The target is a ketosteroid isomerase homolog from Alphaproteobacteria, possibly one domain of it: MSDIAELEAAENARCNALMNNDVDGLAAMLADDLAHVHLNGNVDGKDAYLAGVRDRFRFLSVRRDNLQIRVIGDTAVMIGDLIQQTRTLETNTDFDIKAVTTQVWARQNGKWTLNTCHNALPA

The starting binder is a nanobody, numbered sequentially along its chain: QVQLVESGGGLVQAGGSLRLSCAASGSISGINLMGWYRQAPGKQRELVATILLGVVTKYADSVKGRFTISRDNAKNTVYLQMNSLKPEDTAVYYCRHVGLGPDSDSDYWGQGTQVTVSS

Predicted structure:
């Protein structure tokens, strides 16, 4: 299986874990030193990000379109559209979110894990 | 502890415009949701418009295309621009702040500002 195909499968699995609220499955896909940059520039580490997925948000749909993947040894940069519908649990309110999302993946022990996820508003 | 103070309400003719402001005092940072709710006499409080992370907006169907929510991070202020006002928009409008970070369950409301739309 090519590195590109593995990375596409990893991102698909990550999106499915979000949609299924599979917090443990998601945690296994994330680097321990994850940086997740939200649309407002706030940065969560792994534990804070996973707490949000567990306790604050539900992901009703998550799709990536137009992914461009560059593999540089055991590092990959993945850029493309993020289209998702997110529910805030405290307010029971659904948001339609569109972003251009850049991700850095690292291969460790033969497995791609997500190190960085940076969301930006589309132009 | 956050205090929210609404202003900009008043009496306006149908078809007119108002801009509500919600100034926040105290620490409002991190992952949050701010919004405007309204309550007409004899009715339940309902969502009007909300803004997640200061950038992602949601509107009630009854106000889409007429109302715009926005946030000025430098002033810790959320605005509701209300255009093409109708008598059915008459209500007390409340600002709300909900902290959504891992260490926050904070949910704060303002005291409300009256909006009255005459026909």
């Amino acid at each position: 299986m090519s590195d590109i195909a593995e990375l596409e499968a990893a991102e698909n699995a990550r999106c499915n874990a979000l949609m299924n609220n599979d917090v443990d499955g998601l945690a296994a896909m994330l680097a321990d030193d994850l940086a997740h940059v939200h649309l407002n520039g706030n940065v969560d580490g792994k534990d804070a990000y996973l707490a949000g997925v567990r306790d604050r948000f539900r992901f009703l749909s998550v799709r990536r379109d137009n992914l461009q993947i560059r593999v540089i040894g055991d590092t990959a940069v993945m850029i493309g559209d993020l289209i998702q519908q997110t529910r805030t649990l405290e307010t029971n309110t659904d948001f339609d979110i569109k972003a251009v999302t850049t991700q850095v993946w690292a291969r460790q022990n033969g497995k791609w894990t997500l190190n960085t996820c940076h969301n930006a508003l589309p132009a | 502890q956050v205090q929210l103070v609404e202003s900009g309400g008043g009496l306006v003719q149908a078809g007119g415009s108002l801009r509500l402001s919600c100034a926040a005092s105290g620490s409002i940072s991190g992952i949050n949701l701010m919004g405007w709710y309204r309550q007409a006499p004899g009715k339940q409080r309902e969502l009007v418009a909300t803004i997640l992370l200061g950038v992602v907006t949601k509107y009630a169907d009854s106000v889409k295309g007429r109302f715009t929510i926005s946030r000025d991070n430098a002033k810790n202020t959320v605005y509701l621009q209300m255009n093409s006002l109708k008598p059915e928009d008459t209500a007390v409008y409340y600002c709300r702040h909900v902290g959504l970070g891992p260490d926050s369950d904070s949910d704060y409301w303002g005291q409300g500002t009256q909006v009255t739309v005459s026909s």

Every structure and every verdict on binding here is computed, not measured.

What happens when L100E and D105M enter CDR3 together? The pair is predicted to weaken binding greatly, and the variant has no reliable pose. In the parent, the best design so far, binder Leu100 rests against target Phe57, while binder Asp105 makes no lasting contact. Glutamate probably suits that aromatic surface poorly, though either change could be responsible.

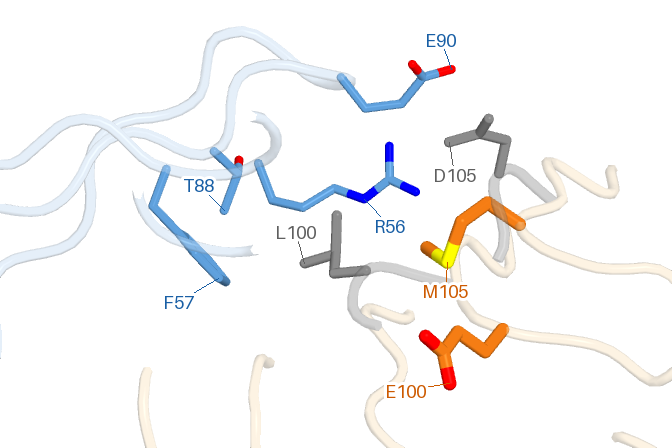
L100E and D105M are laid onto the parent's pose near target Arg56, Phe57, Thr88 and Glu90, with old side chains gray, new ones orange and target residues blue. Here and below, any dashes link polar atoms that lie close in one sampled model; the text counts only contacts that most of the models share.

How does the parent take L52S in CDR2 with D107K in CDR3? It ranks far worse, with no clear placement. Binder Leu52 lies against target Thr88 and Phe95, and Asp107 sits near the like-charged target Glu90. Lysine should remove that repulsion, but any gain may be swamped by losing the leucine's hydrophobic bulk.

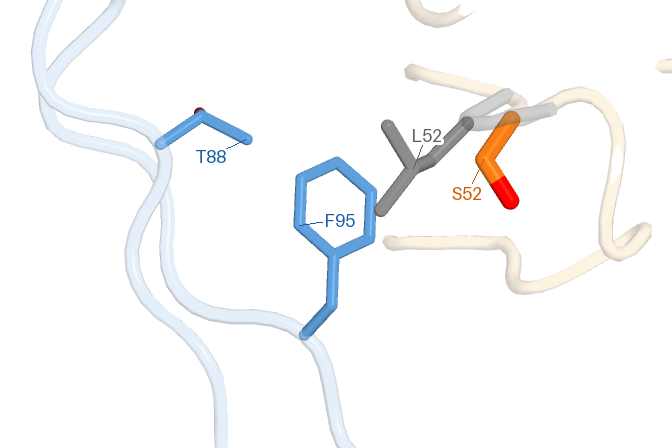
L52S is laid onto the parent's pose beside target Thr88 and Phe95.

What about N32F in CDR1 with L53G in CDR2? This round is predicted to be very harmful, leaving the pose uncertain. Binder Asn32 has no consistent partner, but Leu53 leans on target Asn40. Glycine gives up that side chain and may loosen the loop, although the bulky phenylalanine could also be at fault.

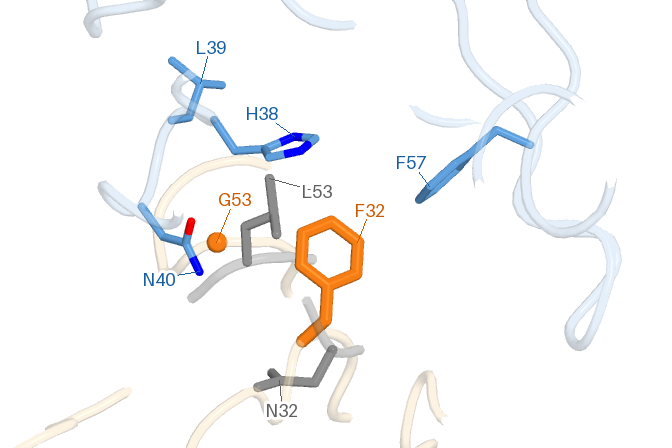
L53G and N32F are laid onto the parent's pose near target His38, Leu39, Asn40 and Phe57.

How does V55W in CDR2 fare alone? It ranks much worse and finds no dependable pose. Binder Val55 nestles against target Leu39 and Leu121. Tryptophan is hydrophobic too, so its size is the likelier problem.

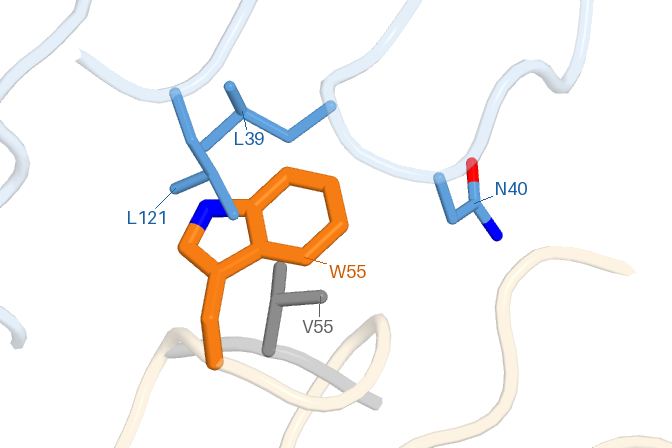
V55W is laid onto the parent's pose beside target Leu39, Asn40 and Leu121.

What follows from L53E in CDR2 and L100P in CDR3? Predicted binding weakens sharply, and no trustworthy pose emerges. The binder gives up the leucines that touch target Asn40 and Phe57, respectively. One becomes charged and the other constrains the backbone, and this round cannot separate the effects.

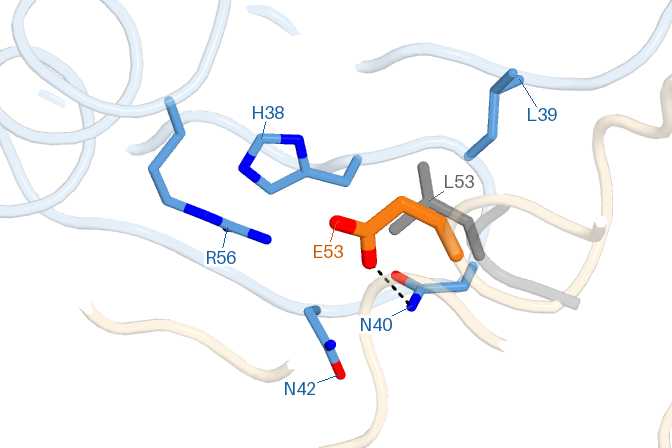
L53E is shown with target His38, Leu39, Asn40, Asn42 and Arg56.

What do T50Q and T57Y do in CDR2? Together they rank far below the parent, without a settled pose. Binder Thr50 touches target Phe95, whereas binder Thr57 has no regular contact. A longer polar side chain might crowd the target's ring, but the tyrosine remains a suspect too.

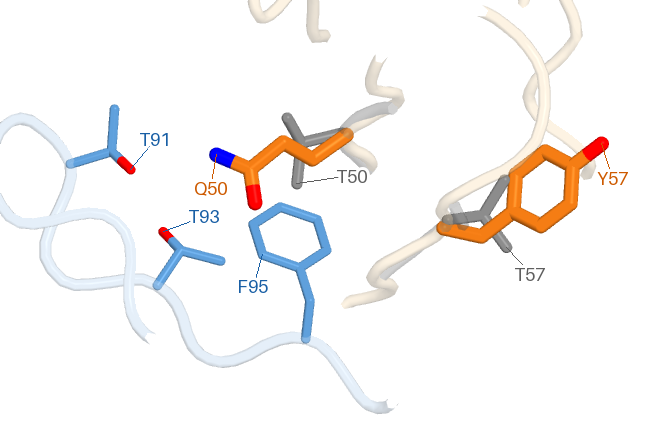
T50Q and T57Y are laid onto the parent's pose near target Thr91, Thr93 and Phe95.

Where do R96S and G101L in CDR3 lead? They are predicted to do great harm, and the binder's position becomes unclear. Binder Arg96 only grazes target Glu90 and Thr91, while Gly101 makes a backbone hydrogen bond to target Arg56. Leucine may disfavor the loop shape behind that bond, and serine removes a positive charge near the target's glutamate.

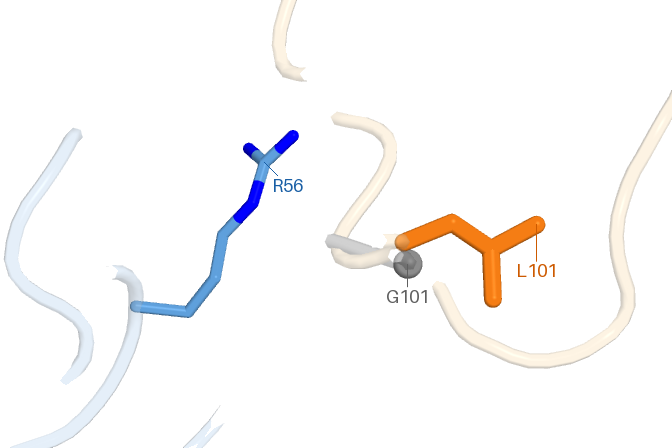
G101L is shown with target Arg56.

What does D107T in CDR3 do by itself? It is predicted to strengthen binding. Binder Asp107 puts a negative charge near target Glu90, whereas the neutral threonine hydrogen-bonds to it. Trading repulsion for a bond plausibly explains the gain, and this variant becomes the parent.

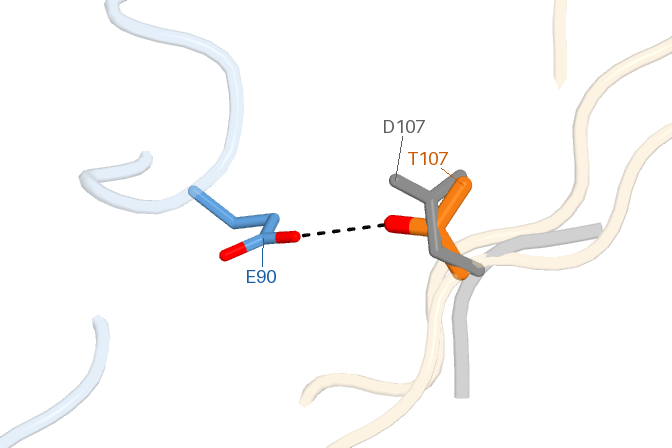
D107T is shown with target Glu90.

How do G30Q and L33P play out in CDR1? The variant ranks far worse and lacks a credible pose. Binder Gly30 forms a backbone hydrogen bond with target Asn40, and Leu33 covers target Thr88, Thr91 and Phe95. Either change could reshape the loop, and proline probably cannot fill the leucine's place.

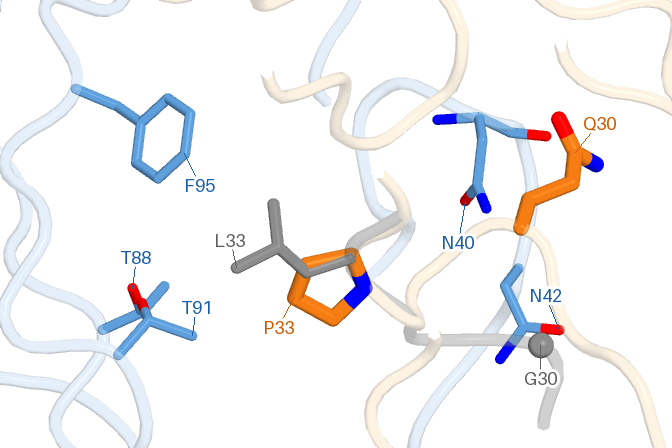
L33P and G30Q are laid onto the parent's pose near target Asn40, Asn42, Thr88, Thr91 and Phe95.

What comes of V56I in CDR2 with T107S in CDR3? The pair ranks better. Like the valine, binder Ile56 contacts target Phe95 and Ile97, but it also reaches target Leu39. Binder Ser107 now rests against target Glu90 in place of the threonine's hydrogen bond, and binder Arg96 gains a salt bridge to that glutamate. Fuller hydrophobic packing and the charge pair may both contribute, so neither change gets sole credit. Both carry forward.

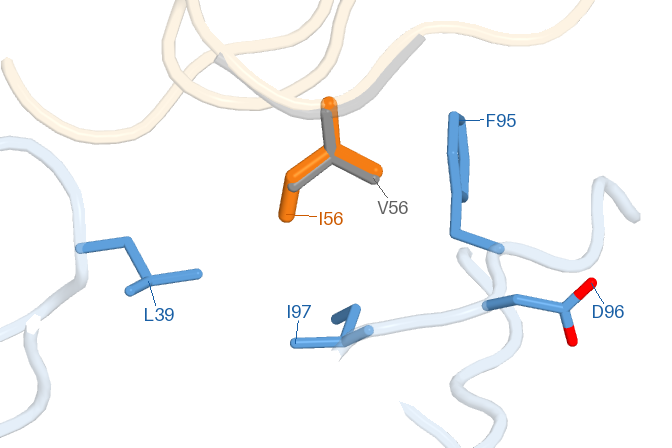
V56I is shown with target Leu39, Phe95, Asp96 and Ile97.

What is the effect of T50I in CDR2 with G99V in CDR3? The prediction is much weaker binding. Binder Ile50 keeps the threonine's contact with target Phe95 and adds target Thr91, but Val99 loses the glycine's faint touch on target Arg56. Binder Pro102 leaves target Ala48, and binder Asp105 forms a salt bridge with Arg56 while nearing the like-charged target Glu90. This suggests a rearranged CDR3 whose cost outweighs the new contacts.

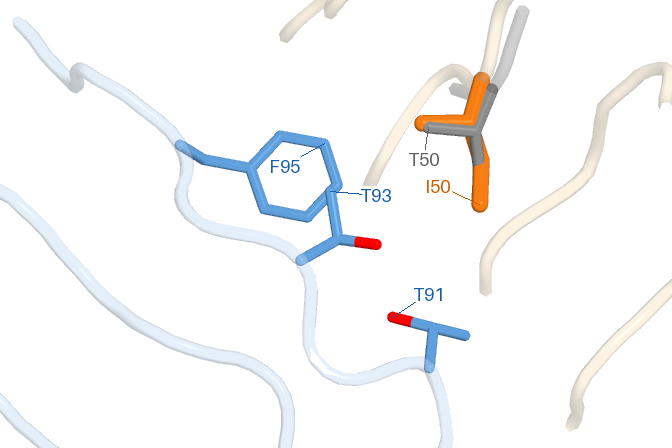
T50I is shown with target Thr91, Thr93 and Phe95.

What does L53F in CDR2 bring? It is predicted to be harmless, ranking about level with the parent. Binder Phe53 keeps the leucine's contact with target Asn40 and adds target Phe57, while binder Val55 regains a lapsed contact with target Leu39. The ring seems to fit, but the extra contacts bring no clear gain and the parent stays.

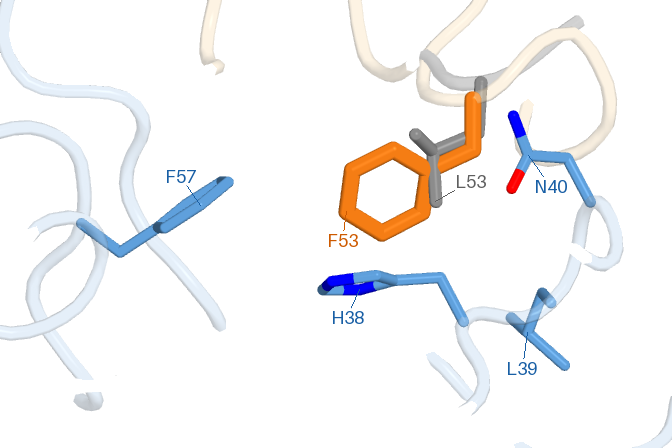
L53F is shown with target His38, Leu39, Asn40 and Phe57.

And if N32D in CDR1 accompanies L53F? The combination is predicted to be helpful. Binder Phe53 again meets target Asn40 and Phe57, and binder Ile31 recovers a contact with Phe57 that had slipped in the parent. Since L53F alone makes little difference, N32D appears to supply the gain, at least in this pairing. Binder Asp32, like the asparagine, has no stable target contact, so its effect may be indirect. This variant is the new parent.

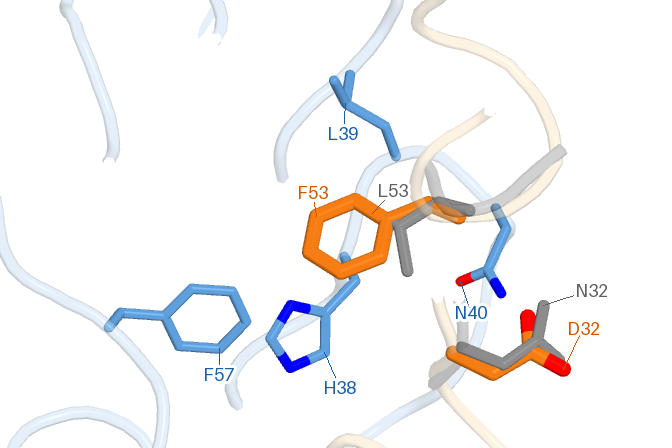
L53F and N32D are shown with target His38, Leu39, Asn40 and Phe57.

How does the parent respond to G30S in CDR1? It ranks worse. Binder Ser30 preserves the backbone hydrogen bond to target Asn40, but binder Ile31 loses touch with target Phe57. Glycine may allow a backbone shape that positions its neighbor better.

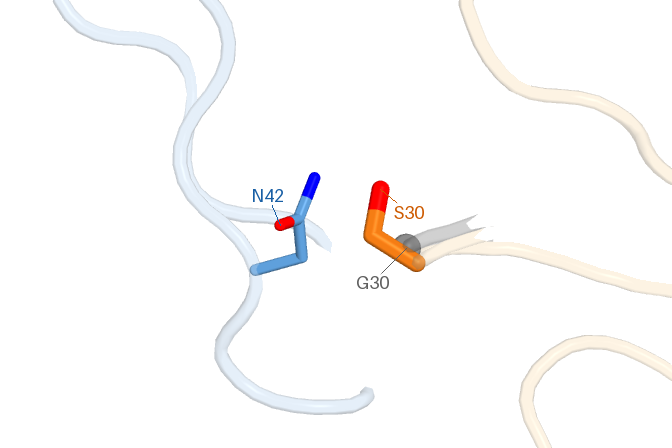
G30S is shown with target Asn42.

What happens with I31A and L33R in CDR1? They are predicted to weaken binding severely, with no convincing pose. Binder Ile31 sits against target His38, Asn42 and Phe57, and Leu33 against target Thr88, Thr91 and Phe95. Shrinking one and charging the other probably undermines both patches, though their shares are unknown.

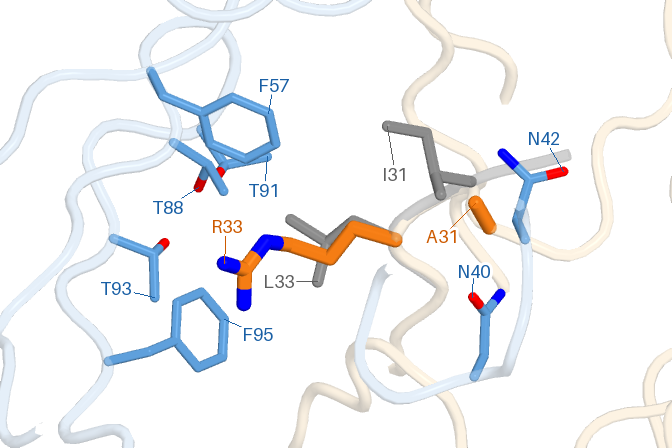
I31A and L33R are laid onto the parent's pose near target Asn40, Asn42, Phe57, Thr88, Thr91 and Phe95.

What does G99D do in CDR3? It ranks far worse. Binder Gly99 brushes target Arg56, but the aspartate makes no lasting contact despite its opposite charge, and binder Ile31 again loses target Phe57. Valine here also belongs to a much poorer variant, so the loop may need glycine's small size or flexibility.

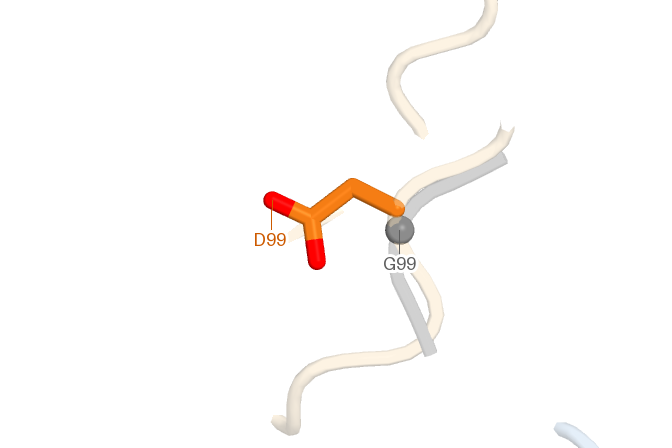
G99D is shown, with no target residue close enough to draw.

The best design overall carries N32D, L53F, V56I and D107S, ranks far better than the start and has a confidently predicted interface: QVQLVESGGGLVQAGGSLRLSCAASGSISGIDLMGWYRQAPGKQRELVATILFGVITKYADSVKGRFTISRDNAKNTVYLQMNSLKPEDTAVYYCRHVGLGPDSDSSYWGQGTQVTVSS

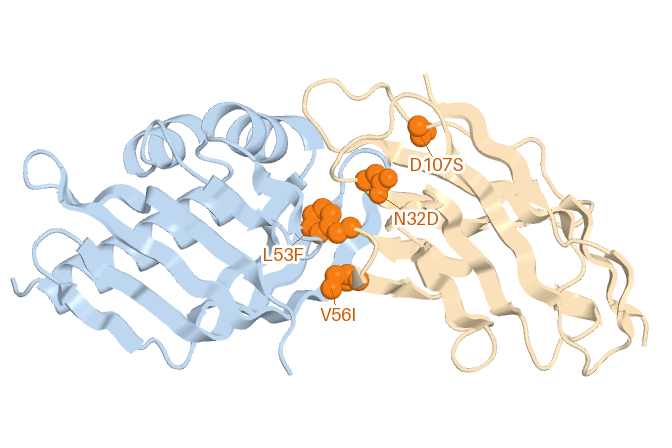
The final complex is shown with the target pale blue, the binder pale orange and the side chains that differ from the start as orange spheres.

What, then, does this target want? The predictions favor hydrophobic cover for two aromatic residues. Target Phe95 is surrounded by binder Leu33, Thr50, Leu52, Ile56 and Lys58, with the isoleucine extending to target Leu39 and Ile97 and the lysine hydrogen-bonding to the backbone of target Asp94. Target Phe57 is met by binder Ile31, Phe53 and Leu100. Nearby, binder position 55 favors a compact valine against target Leu121.

Around target Glu90, the predictions favor a small neutral hydroxyl at binder position 107, where serine makes a hydrogen bond in the final model, and Arg96 for a salt bridge. Backbone hydrogen bonds link binder Gly30 to target Asn40, and binder Gly101 and Ser104 to target Arg56. Binder Asp32 appears useful alongside Phe53, though no direct contact explains why.

The predictions argue against a negative charge at binder position 107, tryptophan at 55, and replacing the glycines at 30 and 99. Shrinking the hydrophobic contact residues, charging them or swapping them for proline also looks unfavorable, though that evidence comes from paired changes and is less certain for any one position.